Fitting a nanobody to the helical face of a DUF1844 protein

The chemical problem at this site is to cover hydrophobic side chains while accommodating the charged and polar ones among them, which give up their water reluctantly. The target is a DUF1844 domain-containing protein from Acidobacteriota, and the surface in question is mostly helical, with a loop and a piece of strand alongside. All structures and effects described here come from computation, and none from experiment.

Target sequence: MFDRQQAESAGPTPASTATSESPSNSASRAGSAEAPTFIGFVAGLVHSAATYLGLAPNPASGKTEVDLKAAQQMIEILSMLERKTKGNLTPEEERFLQNSLTDLRLTYVRVATSQR

Starting nanobody: QVQLVESGGGSVQAGGSLRLSCAASGSTFALRIMGWFRQAPGKEREGVAALNTRDGSTYYANSVKGRFTVSLDNAKNTVYLQMNSLKPEDTALYYCAASLLSLSPEDFRDYVDYWGQGTQVTVSA

Structure prediction before any mutation:
Amino acid sequence: MFDRQQAESAGPTPASTATSESPSNSASRAGSAEAPTFIGFVAGLVHSAATYLGLAPNPASGKTEVDLKAAQQMIEILSMLERKTKGNLTPEEERFLQNSLTDLRLTYVRVATSQR
Amino acid sequence: QVQLVESGGGSVQAGGSLRLSCAASGSTFALRIMGWFRQAPGKEREGVAALNTRDGSTYYANSVKGRFTVSLDNAKNTVYLQMNSLKPEDTALYYCAASLLSLSPEDFRDYVDYWGQGTQVTVSA
Repeated sequence: MFDRQQAESAGPTPASTATSESPSNSASRAGSAEAPTFIGFVAGLVHSAATYLGLAPNPASGKTEVDLKAAQQMIEILSMLERKTKGNLTPEEERFLQNSLTDLRLTYVRVATSQR
Repeated sequence: QVQLVESGGGSVQAGGSLRLSCAASGSTFALRIMGWFRQAPGKEREGVAALNTRDGSTYYANSVKGRFTVSLDNAKNTVYLQMNSLKPEDTALYYCAASLLSLSPEDFRDYVDYWGQGTQVTVSA
């Protein structure tokens, strides 16, 4: 009655469109014409928080510096996004946001403790 | 800051094996993805393999699946690339790379925070 061939003829599945050989470097640099993704947006916020926690150099100064107030604010923004998007994320998006928040909160405490 | 130091490169005949190592030092507790890129002369740098340091998930380029294995030794903060069944087209400068972002390893290319100096791999026909 039904043909299941559609689901099993995956060999020529256009993986090239979905996984364009991980064009990640090109995509982030190509910029404004591409539609933003949730993961890309959140990754930018997470990286900013990590920079404020002293894990990476500040792009403007070239220095690795700690700004706990700015880091806390970024973490609060991410927490708000978690609440506002609950029930509306793919499993991958949800995992990334949850893991990122857990890691940032633990890192915040580690850095804040060492600043005293 | 984090520093990455590769080792294990060299020359080998086609069909042979090599194991690359990348030792990380510095703020290594913050690294979430580690992996390998390569660049052959006159070509763009391409991702080879990556590993999420927390959940152990991995990514491999299609050209190396089944032949290369990425693994992590947390105690030594060292990521490895076991390269088996090597082909002349695997000849390249291999770079260790790391990211602070807890992403799926296949998204690694856009978010590299630290690069190693590279180690040469040459595969003779």

At the outset, the binder's CDR3 lays L100 against target L55, L101 against A43 and V46, L103 against F96, and Y111 against A43. Binder D113 hydrogen-bonds to target H47, and binder Y114 to the backbone of target L55. From CDR1, F29 rests on target T107 and R110, A30 meets L55, and R32 forms a salt bridge with D103. Framework Q1 adds a hydrogen bond to target T64. Each round is built on and compared with the parent sequence, meaning the best design so far.

Round 1 makes the CDR3 replacements S102A/D110E, and the predicted effect is negative. Binder S102 only grazes target F96, N99, S100 and D103, while binder D110 has no lasting partner. The variant loses a hydroxyl and lengthens an acid, but it cannot be placed reliably on the target, and the old contacts do not explain the loss.

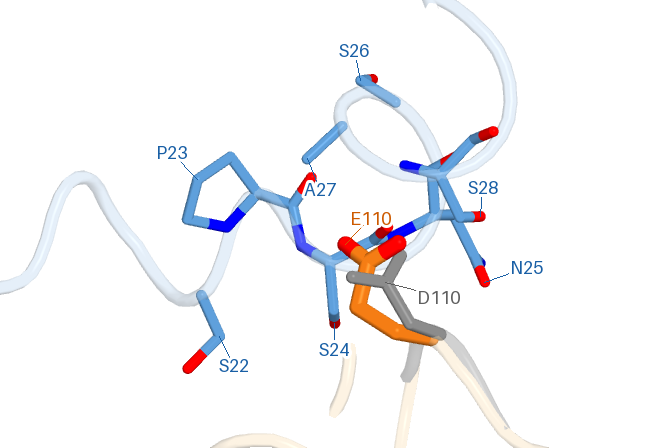
D110E is overlaid on the parent pose near target S22 to S28, with the old side chain gray, the new one orange and the target residues blue. The close-ups each come from a single predicted structure, whose polar contacts are dashed; the text follows the consensus of the predictions, so the two can differ.

Round 2 tries L103V/D110Y, with a strongly negative predicted effect. Binder L103 normally leans on target F96, and a shorter, beta-branched valine may fail to reach that ring. The variant's binding geometry is uncertain, however, and the bulky tyrosine could share the blame.

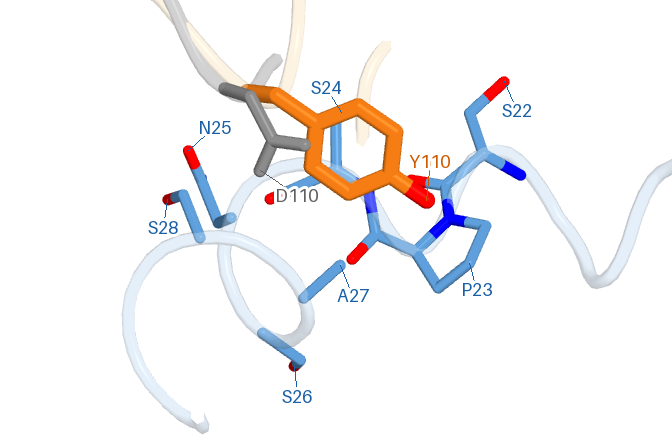
D110Y is superimposed on the parent pose beside target residues S22 to S28.

In round 3, Y111I stands alone, and its predicted effect is strongly negative. The binder's tyrosine lies against target A43, whose small side chain leaves room for a flat ring on the helix. Isoleucine yields no trustworthy pose, which suggests that hydrophobicity alone cannot substitute for tyrosine's shape or hydroxyl.

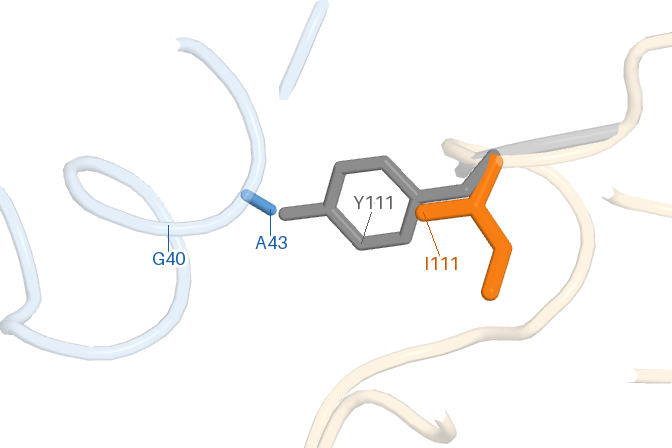
Y111I is laid onto the parent pose next to target G40 and A43.

Round 4 combines L101M/Y111E, and the predicted effect is large and negative. Both original binder residues cover target A43, with L101 also reaching V46. Methionine is more flexible than leucine, and glutamate would bring a charge to this nonpolar patch. Either could hurt, and the variant has no dependable pose to inspect.

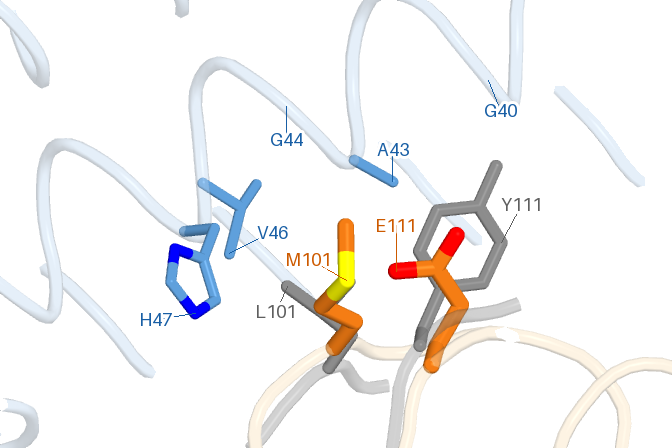
L101M/Y111E appears with target G40, A43, G44, V46 and H47.

For D110N, in round 5, the predicted effect is essentially neutral. The pose moves, and the binder's new asparagine just brushes target M1, where the aspartate had no persistent contact. The charge at this position seems to matter little, and the parent sequence keeps D110.

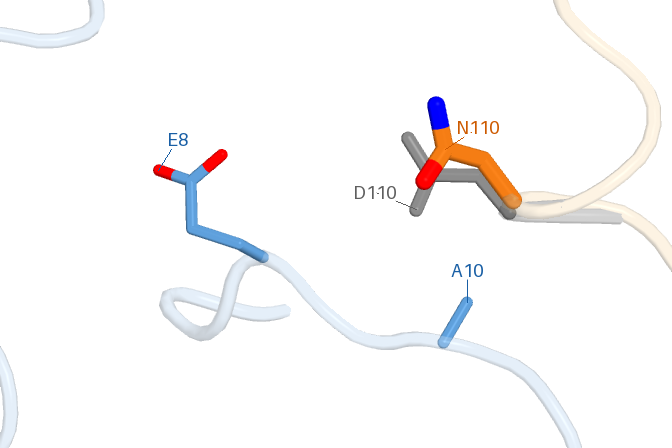
D110N is shown near target E8 and A10, with the parent binder laid onto the new pose.

Round 6 introduces R32K/S102V, and the predicted effect is negative. In a shifted pose, binder K32 retains arginine's packing and salt bridge with target D103, while binder V102 presses on target N99 and D103, which serine only skimmed. The contacts give no clear reason for the decline, and the two replacements cannot be judged separately.

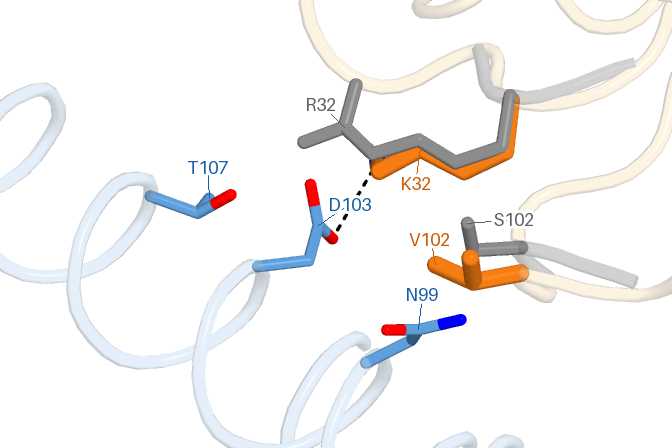
R32K/S102V is drawn with target N99, D103 and T107, the parent binder superimposed on the new pose.

L103H, in round 7, has a strongly negative predicted effect. Leucine offers target F96 a purely nonpolar surface, whereas histidine brings ring nitrogens that need hydrogen-bond partners. No reliable complex emerges, plausibly because that polarity is costly to bury.

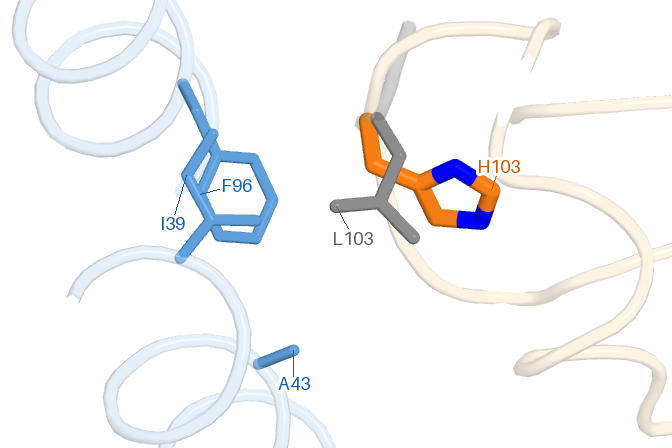
L103H is overlaid on the parent pose among target I39, A43 and F96.

Round 8 makes the CDR3 replacement S104Y, and the predicted effect is sharply negative. The binder's serine makes only glancing contact with target E92. There may be too little room for tyrosine, or the loop may need a small residue here, but the variant's placement is too uncertain to tell.

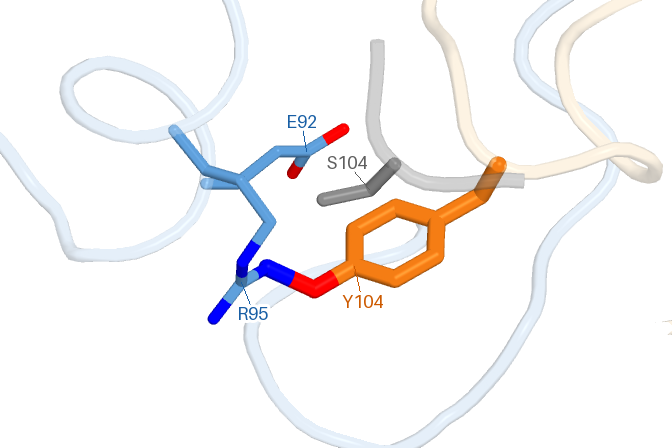
S104Y is shown beside target E92 and R95.

With L103S/Y111F in round 9, the predicted effect is again strongly negative. Serine removes most of the binder side chain that covers target F96, and phenylalanine removes the hydroxyl from the ring over target A43. No convincing pose results. Round 7 makes the lost leucine a reasonable suspect, so whether the hydroxyl matters remains open.

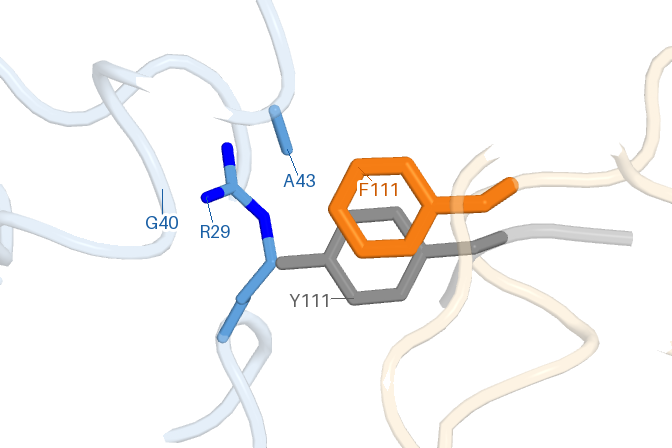
Y111F appears with target R29, G40 and A43.

Round 10 tests L103Y, and the predicted effect is negative. The leucine contact with target F96 gives way to no well-defined arrangement, although the setback is smaller than with histidine. Tyrosine may preserve some hydrophobic surface, but the variants at this binder position together suggest a preference for leucine's size and shape.

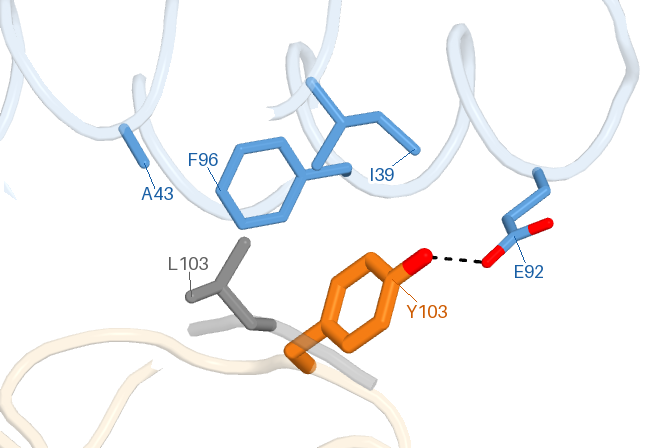
L103Y is drawn among target I39, A43, E92 and F96.

Round 11 tests S102P, and the predicted effect is positive. Where serine only brushed the helix, binder P102 sits against target F96, N99 and S100. The pose adjusts, and binder L101 now reaches F96 too. Proline offers a compact nonpolar ring and restricts the backbone, so it may hold CDR3 in a suitable shape. Alanine and valine lack that constraint, though neither was tried alone. S102P enters the parent sequence.

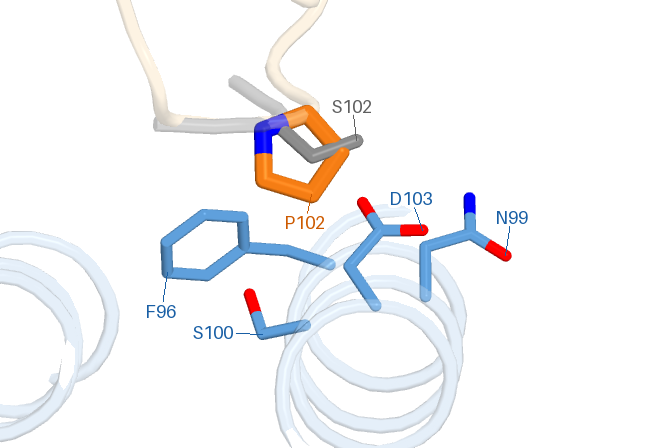
S102P is shown with target F96, N99, S100 and D103.

In round 12, P102R/Y114F has a large negative predicted effect. A long, charged arginine displaces the proline lying against target F96, N99 and S100, while phenylalanine lacks the hydroxyl that probably makes binder Y114's hydrogen bond to the target L55 backbone. The complex can no longer be modelled with confidence, and either loss could be responsible.

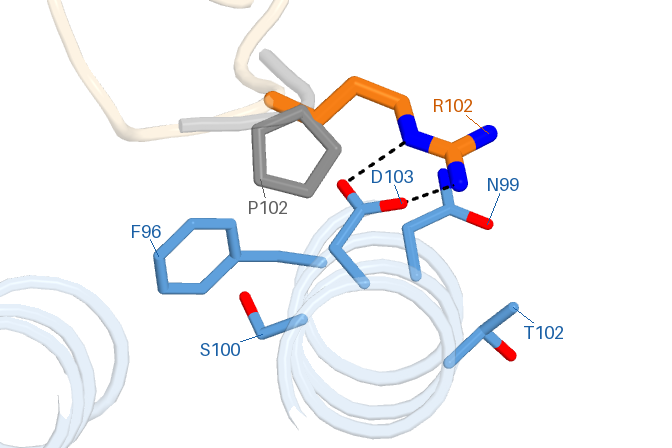
P102R appears beside target F96, N99, S100, T102 and D103.

Round 13 brings E106H/D107Y to CDR3, and the predicted effect is positive. Binder D107 had sat close to target E92, acid against acid. Y107 instead hydrogen-bonds to E92 and lies against both it and target I39. Binder H106 only grazes E92, where E106 had no stable contact. As the pose shifts, binder L103 gains target I39, while binder Q1 loses a backbone hydrogen bond to target L55 and binder R32 loses its packing on target D103. Trading repulsion for a hydrogen bond is an attractive explanation, although neither replacement is isolated. Both are carried forward.

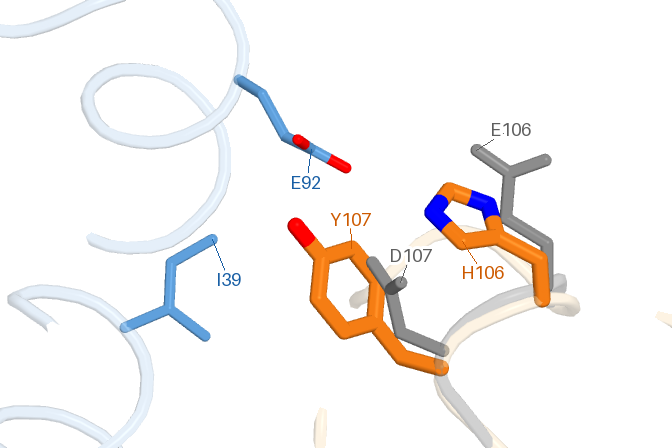
E106H/D107Y is drawn with target I39 and E92.

For L100I, in round 14, the predicted effect is negative. Binder I100 keeps leucine's contact with target L55 and adds H47, and binder S104 gains a hydrogen bond to target E92. But the pose moves, taking binder F29 off target T107 and binder L101 off target A43 and F96. Branching nearer the backbone seems to buy local contact at the expense of more valuable packing elsewhere, and L100 stays.

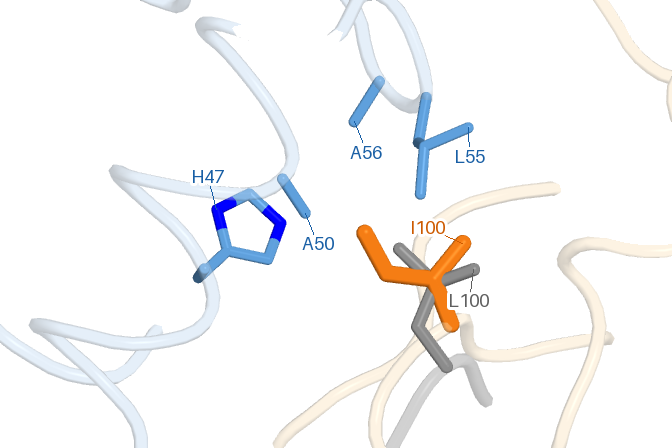
L100I is shown among target H47, A50, L55 and A56.

Round 15 reverses a CDR3 charge with R109D, and the predicted effect is positive. Neither side chain holds a lasting contact with the target, so the contacts do not explain the gain. An influence on the loop's own conformation is possible. The replacement is kept.

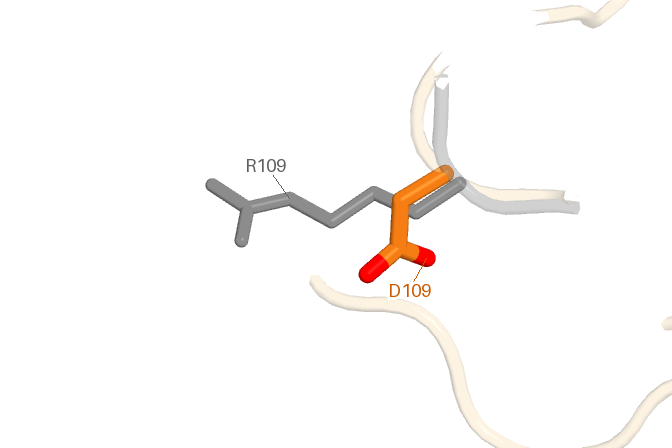
R109D is shown alone, with no target residue close enough to draw.

The best design overall carries S102P/E106H/D107Y/R109D. Its interface is modelled with confidence, and the combined predicted effect relative to the start is strongly positive.

Final nanobody: QVQLVESGGGSVQAGGSLRLSCAASGSTFALRIMGWFRQAPGKEREGVAALNTRDGSTYYANSVKGRFTVSLDNAKNTVYLQMNSLKPEDTALYYCAASLLPLSPHYFDDYVDYWGQGTQVTVSA

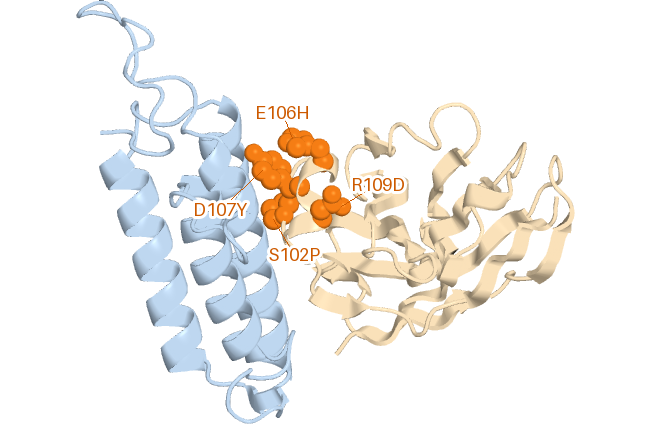
The whole final complex has the target in pale blue and the binder in pale orange, with side chains that differ from the start as orange spheres.

The predictions favor a binder whose CDR3 fits nonpolar side chains closely to this target: leucine at 100 against target L55, leucine at 101 against A43, V46 and F96, proline at 102 against F96, N99 and S100, and leucine at 103 against I39 and F96. They also favor tyrosine at binder 111 over target A43, and tyrosine at binder 107, introduced together with H106, where it can cover target I39 and hydrogen-bond to E92. Aspartate is preferred to arginine at binder 109, for no evident structural reason.

Around this core, the favored model keeps binder Q1 and A30 against target L55 and binder F29 against target T107 and R110. Its polar links run from binder R32, D113 and Y114 to target D103, H47 and the L55 backbone, respectively. The predictions argue against an acid facing target E92, a bulky ring at binder 104, isoleucine at binder 100 or 111, and polar rings in place of binder L103. A new contact appears worth having only when the central hydrophobic packing survives it.